The starting design was a 79-residue minibinder that laid three helices and a tail against a phasin domain-containing protein from Bdellovibrio sp. SKB1291214.

Starting design: DDDEEEEEAAFSFYRRVYRRSGGYDSEFSERFARRDAVLLLLSKLEREKGKNPAEAESLLRRLLPALPFLEDFFDFRDI

Target: MRFLSFLNSSTLMKNFDNVAMTQLPAVRYMTLADMMHDGLRAVARGALLSAKTGDKAGLEESQTEVKEMSANFKNYIGKLSALDLQTETKSALSGVMPAMQSYIEQSETIVMLANTEGFDAAISKLLTLKKPLRF

Modelled complex:
Amino acid sequence: MRFLSFLNSSTLMKNFDNVAMTQLPAVRYMTLADMMHDGLRAVARGALLSAKTGDKAGLEESQTEVKEMSANFKNYIGKLSALDLQTETKSALSGVMPAMQSYIEQSETIVMLANTEGFDAAISKLLTLKKPLRF
Amino acid sequence: DDDEEEEEAAFSFYRRVYRRSGGYDSEFSERFARRDAVLLLLSKLEREKGKNPAEAESLLRRLLPALPFLEDFFDFRDI
Repeated sequence: MRFLSFLNSSTLMKNFDNVAMTQLPAVRYMTLADMMHDGLRAVARGALLSAKTGDKAGLEESQTEVKEMSANFKNYIGKLSALDLQTETKSALSGVMPAMQSYIEQSETIVMLANTEGFDAAISKLLTLKKPLRF
Repeated sequence: DDDEEEEEAAFSFYRRVYRRSGGYDSEFSERFARRDAVLLLLSKLEREKGKNPAEAESLLRRLLPALPFLEDFFDFRDI
């Protein structure tokens, strides 16, 4: 709850300019980044479905989708990082960058495996993706 | 502005990908709806803050109790 505690403070109402210029955009960019994070899971699962069902068009589409979703993910984390955040929040965010990159690489690998090696290879990697992001 | 167009395009792209994934995980549908509601409320707050500060404050006070459910989205250690 570290990030959101700044929005729950009773002083939030006394610092309305900070709310408008920093805290609301921060929640917005976090929401969008989290959507792109979930979107990478959806791309990976869509690639698996296409591999399982023999949908070659879907397999080809997944290659474009994973790159665009990855770019969007980086974009919103970047916008979040550019805000004038408090030191504690900045420190928490710096820990997100390696996890973001690892998640992107794993998602791209699943899509590649679905396209080049087939469903069984890709599903093995998907199960790994669910586990490494929880310490 | 340019950010609003970019965000709408990103949201539409996410929605299309999610639907194409076959809907195997109902949690995606629930997270999609919650995120959409958060973005709509934030847009409303941004529109009201410069024109009607009293209504912007009222909307923000109503947002604060809903933020606890958002914590599940923003645990940085889960990203």

The binder's first helix lay across target Met35 and Met69. Its second covered target Leu24, Val27 and Thr31, flanked by salt bridges, and its third met the target's hydrophobic N-terminal region. All structures and binding outcomes here were computed rather than measured. Each design was built on, and compared with, the best one so far, called the baseline.

## Design 1: Y14L/L42F

For Y14L/L42F, predicted binding to the target was lower. Binder Tyr14 had rested against target Met35, Asp38 and Gly39, and binder Leu42 against target Leu24, Val27 and Arg28. One site lost an aromatic ring and the other gained one, but the design could not be placed reliably, leaving the cause unclear.

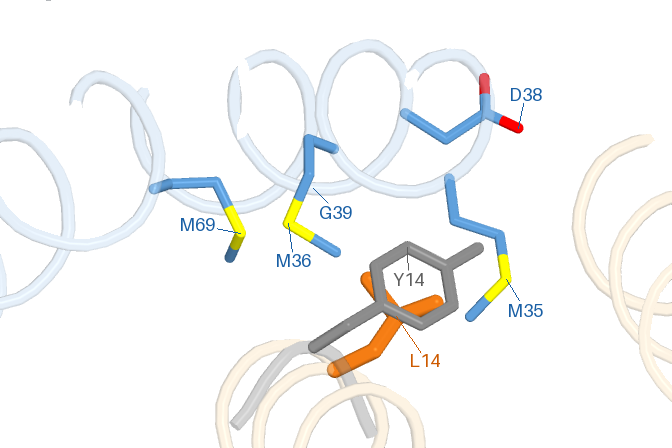
Y14L, with the old side chain gray, the new one orange, and target residues including Met35 and Asp38 blue. These views use one predicted model apiece and draw its polar contacts as dashes; the description keeps to bonds found in a majority of the models.

## Design 2: R31E/L64F

The binder with R31E/L64F was expected to bind far less avidly than the baseline. Binder Arg31 had formed salt bridges with target Asp34 and Asp38, while binder Leu64 touched target Leu7 and Leu12. Glutamate may have repelled the aspartates, or phenylalanine crowded the leucines; no dependable pose emerged to tell.

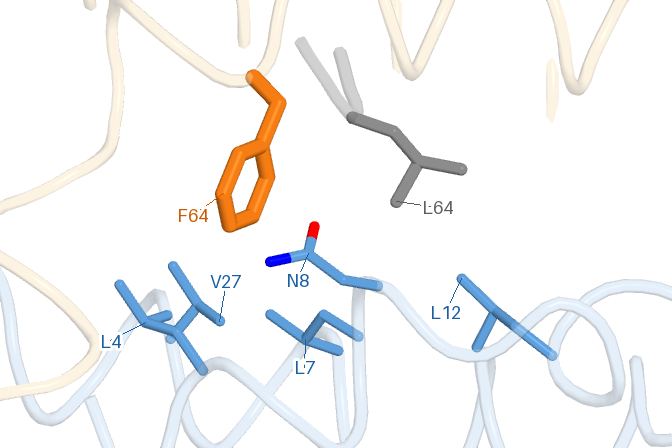
L64F laid onto the earlier design's pose, near target Leu7 and Leu12.

## Design 3: Y14F/E71K

Swapping in Y14F/E71K left a weaker predicted binder. Binder Phe14 kept tyrosine's packing partners despite lacking its hydroxyl, whereas Lys71 lost glutamate's contacts with target Met1 and Leu4. Either change could have been responsible.

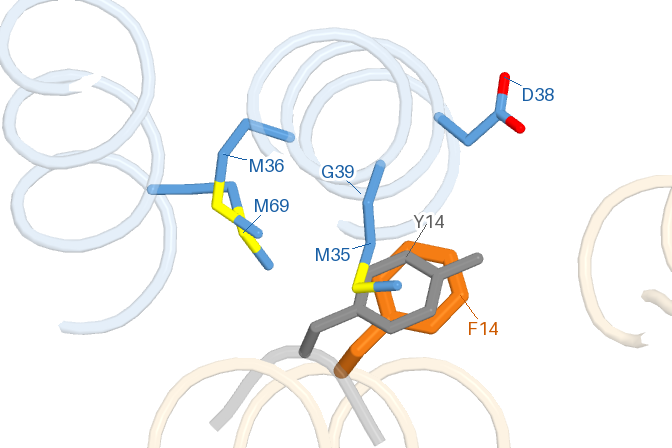
Y14F beside target Met35, Asp38 and Gly39.

## Design 4: F11L

For F11L, computed binding was much higher, and this design became the baseline. In the binder's first helix, Phe11 had touched only target Met35; leucine reached Leu32 as well. A smaller, branched side chain apparently fitted this hydrophobic patch better than a flat ring. Elsewhere, binder Tyr14 traded target Asp38 for Met36, and binder Asp75 gained a salt bridge to target Lys131.

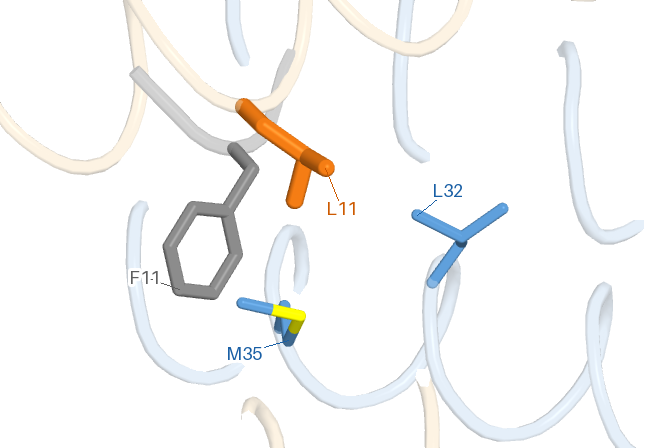
F11L beside target Leu32 and Met35.

## Design 5: L42N/A56Q

With L42N/A56Q, the binder was predicted to hold the target far less avidly than the baseline. Both mutations put polar amides into largely hydrophobic surroundings: binder Leu42 had lain against target Leu24, Val27 and Arg28, and binder Ala56 against target Phe16. Burying amides may have been costly, although the new pose was too uncertain to interpret.

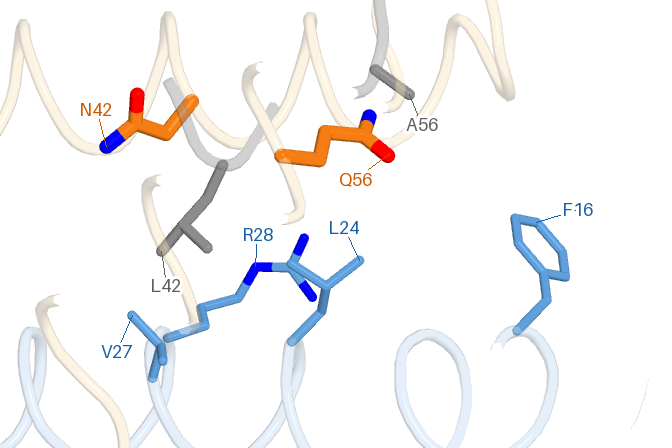
L42N/A56Q with target Phe16, Leu24, Val27 and Arg28.

## Design 6: L42V/F74L

Introducing L42V/F74L made a stronger predicted binder, and both mutations were carried forward. Binder Val42, smaller but still hydrophobic, retained target Leu24, Val27 and Arg28. In the tail, Leu74 kept target Phe3 and Val96 but released Met30. Binder Phe28 and Phe32 newly reached target Ala42 and Met35, respectively, suggesting that the paired trimming let the second helix settle.

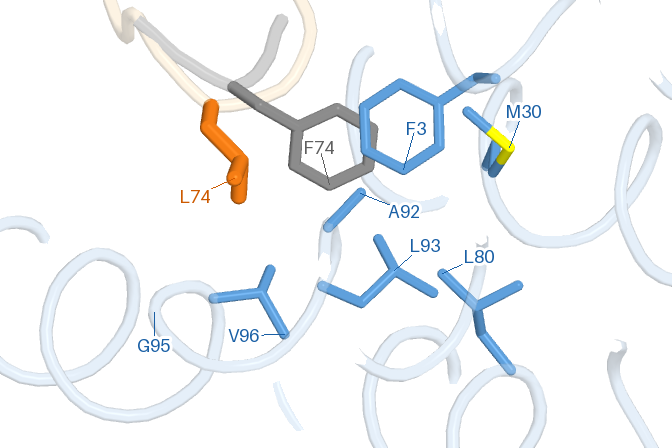
F74L near target Phe3, Met30 and Val96.

## Design 7: R20V/F76M

For R20V/F76M, modelled binding was lower. Binder Arg20 had touched target Glu61 and paired with Glu65, whereas valine made no lasting contact. Binder Met76 kept phenylalanine's packing and added target Met100, but lost a backbone hydrogen bond to target Lys131. The lost polar interactions plausibly outweighed the added packing.

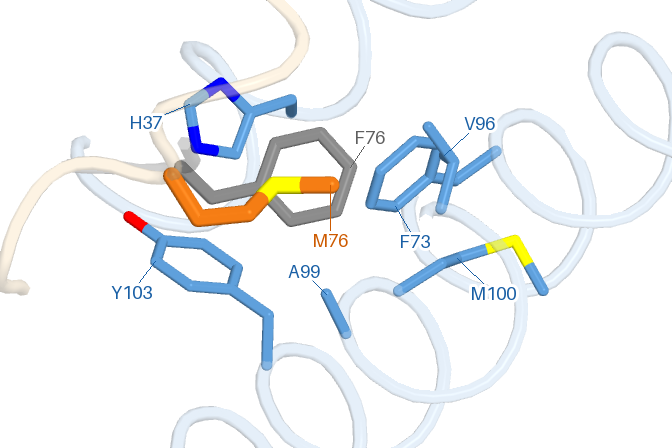
F76M among target His37, Phe73, Met100 and Tyr103.

## Design 8: K49I/I79L

The binder with K49I/I79L was expected to bind more avidly than the baseline, and replaced it. In the second helix, Lys49 had touched only target Ala20; isoleucine also covered Phe16 and Val19, a patch suited to a nonpolar side chain. Binder Leu79 preserved the packing at the tail's end and added a backbone hydrogen bond to target Lys130. Binder Tyr14 also gained a hydrogen bond to target Asp38. Either mutation may have contributed.

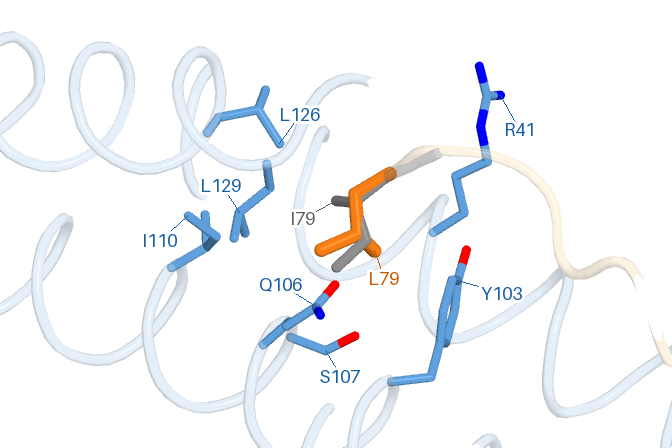
I79L among target Tyr103, Gln106, Ser107 and Leu126.

## Design 9: S21F/L39E

Swapping in S21F/L39E left a much weaker predicted binder. Binder Ser21 had only grazed the target, while phenylalanine lay against its Ala42, Arg45 and Gly46. Binder Glu39 formed a salt bridge with target Arg28 but gave up leucine's packing on Arg28, Thr31 and Leu32. The new contacts may not have repaid the cost of putting charge into a hydrophobic site.

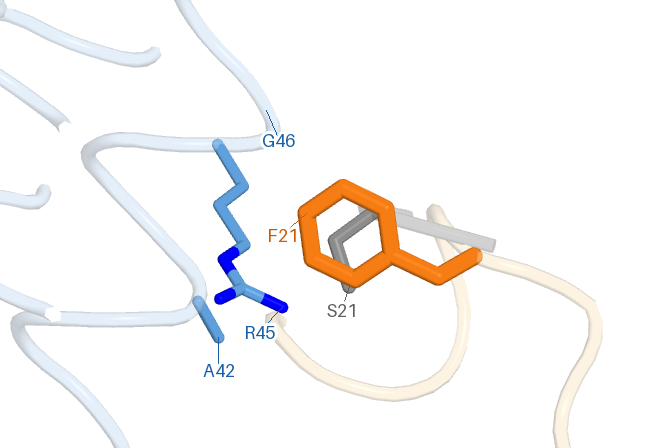
S21F beside target Ala42, Arg45 and Gly46.

## Design 10: F13W

For F13W, predicted binding fell. The larger ring in the binder's first helix kept target Glu65 and Glu68 but exchanged Met69 for Thr64. Nearby, binder Tyr14 lost packing on target Met36 and Asp38, and binder Tyr18 lost its hydrogen bond to that aspartate. The added bulk probably disturbed how the helix sat.

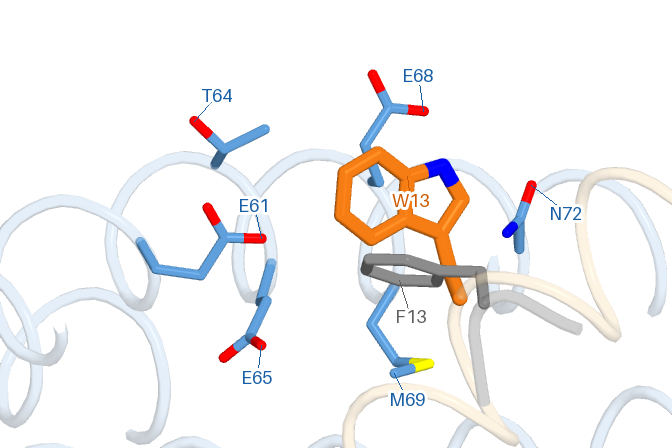
F13W near target Thr64, Glu65, Glu68 and Met69.

## Design 11: R20E/E46D

The R20E/E46D binder was expected to bind far less avidly than the baseline. Binder Glu20 replaced a salt bridge to target Glu65 with a negative charge close to both Glu61 and Glu65. Binder Asp46, shorter than glutamate, lost the salt bridge to target Arg28 and only brushed Ala20 and Leu24. Both charge and reach may have mattered.

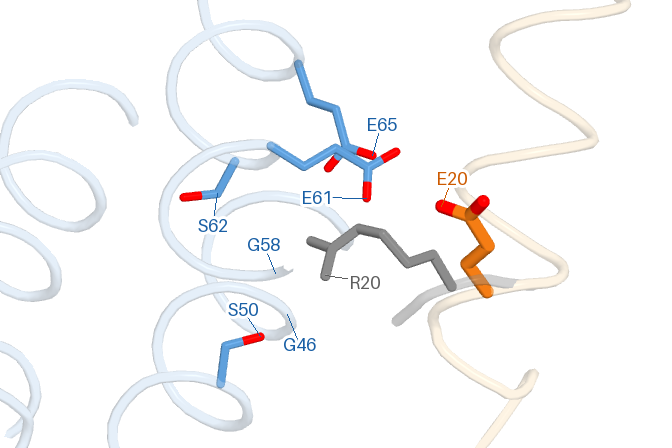
R20E near target Gly58, Glu61 and Glu65.

## Design 12: F13E/F76R

Introducing F13E/F76R gave about an equally good predicted binder, so the baseline stood. Binder Glu13 sat near the like charges of target Glu65 and Glu68, and binder Arg76 lost phenylalanine's hold on target His37, Phe73 and Ala99. A new salt bridge from binder Arg16 to target Glu61 may have compensated, but the contacts did not readily explain this tolerance.

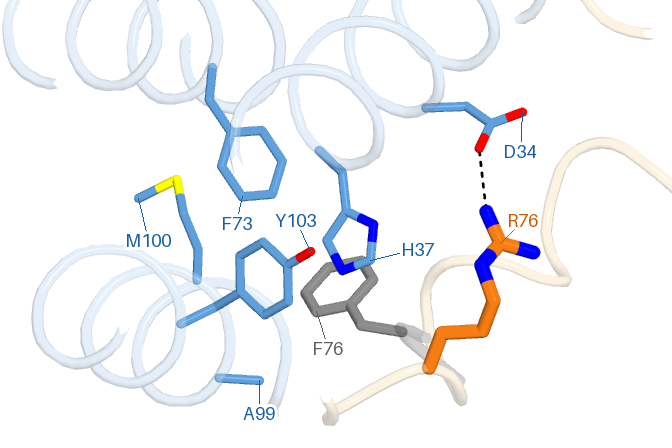
F76R with target His37, Phe73 and Ala99.

## Design 13: L39I/D78Y

For L39I/D78Y, computed binding was roughly steady, and neither mutation was kept. Binder Ile39 released target Arg28 but preserved packing on Thr31 and Leu32. Binder Tyr78 lost aspartate's contacts with target Arg41, Lys130 and Lys131, suggesting that these were dispensable or offset elsewhere.

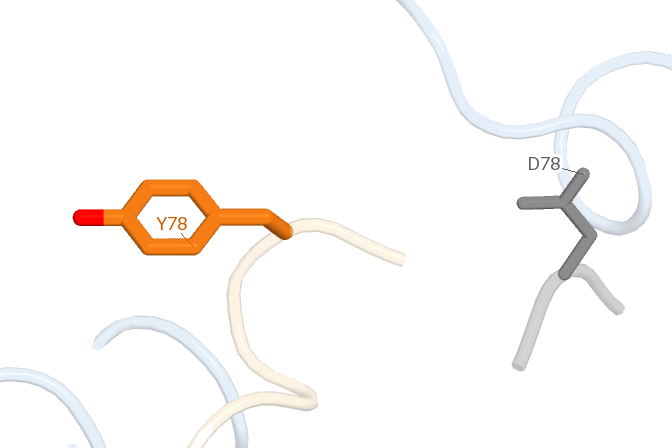
D78Y, with the old binder laid onto the new pose and no target residue close enough to draw.

## Design 14: R35T

With R35T, the binder was predicted to bind less avidly than the baseline. Threonine in the second helix still touched target Thr31 and Met35 but lacked arginine's salt bridge to Asp34. Binder Arg31 took up that aspartate, while binder Tyr18 lost its hydrogen bond to target Asp38. The long, positive side chain seemed to support the surrounding polar network.

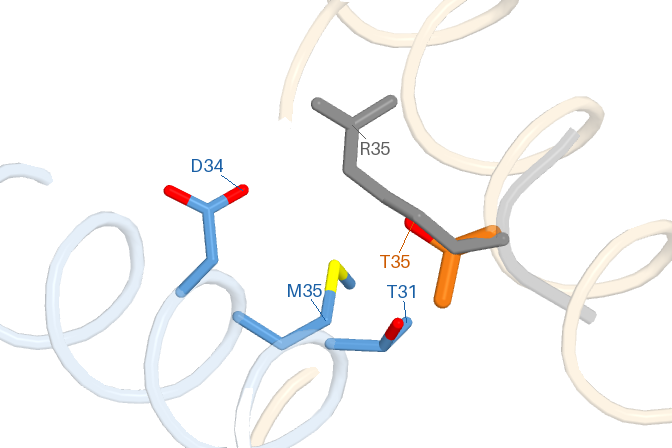
R35T beside target Thr31, Asp34 and Met35.

## Design 15: Y14K/F76L

Swapping in Y14K/F76L left a far weaker predicted binder. Binder Lys14 kept only target Met35, losing tyrosine's broader packing and hydrogen bond to Asp38. Binder Leu76 exchanged target Phe73 for Met100 and lost the backbone bond to Lys131. Since position 76 had tolerated arginine in another pairing, losing Tyr14 was the likelier cause.

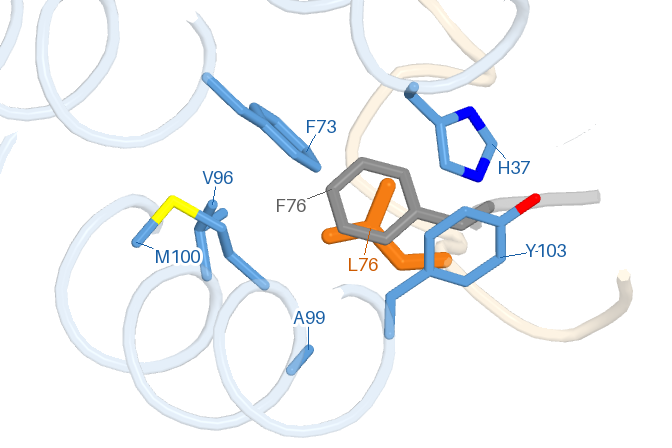
F76L among target His37, Phe73, Ala99 and Met100.

## Design 16: L11A/Y14M

For L11A/Y14M, modelled binding was lower. Binder Ala11 no longer reached target Leu32 and scarcely met Met35. Binder Met14 retained much of tyrosine's packing but lost target Met36 and the hydrogen bond to Asp38. Both changes plausibly loosened the first helix's grip.

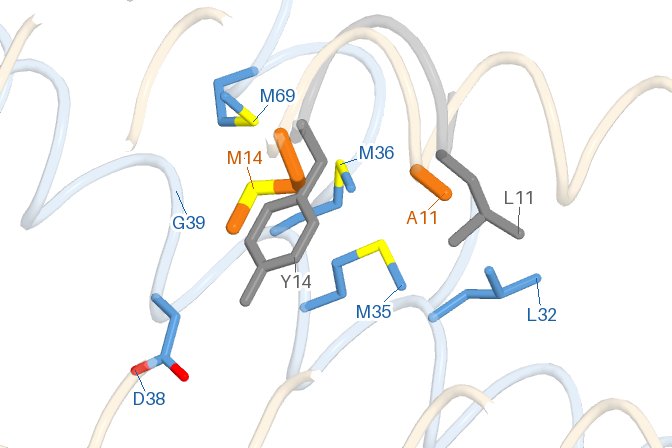
L11A/Y14M with target Leu32, Met35, Met36 and Asp38.

## The final design and what the target favored

The best overall was design 8, carrying F11L/L42V/K49I/F74L/I79L. It was predicted to bind far better than the starting design, with a confidently modelled interface.

Final design: DDDEEEEEAALSFYRRVYRRSGGYDSEFSERFARRDAVLLLVSKLEREIGKNPAEAESLLRRLLPALPFLEDFLDFRDL

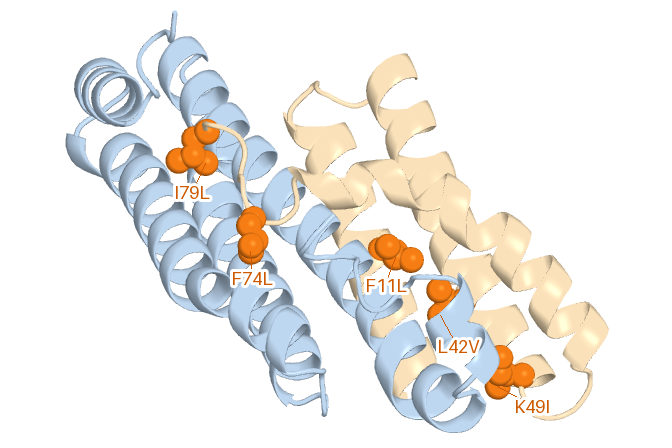
The final complex, with the target pale blue, the binder pale orange and side chains changed from the start as orange spheres.

The predictions favored moderately sized aliphatic side chains along the target's hydrophobic surface from Phe16 to Met35. Leucine at binder position 11 had the clearest support. Paired mutations also pointed to leucine or isoleucine at 39, valine at 42 and isoleucine at 49, with tail leucines at 74 and 79 facing target Val96 and Tyr103, respectively.

Around that packing, the predictions favored binder Tyr14 against target Met35 and Asp38, binder arginines at 20, 31 and 35 facing target Glu65, Asp38 and Asp34, and binder Glu46 reaching target Arg28. Of these, only Arg35 was tested alone. They disfavored tryptophan at binder position 13 and, on the less certain evidence of pairs, acids at 20, 31 or 39, asparagine or phenylalanine at 42, and every tested replacement of Tyr14.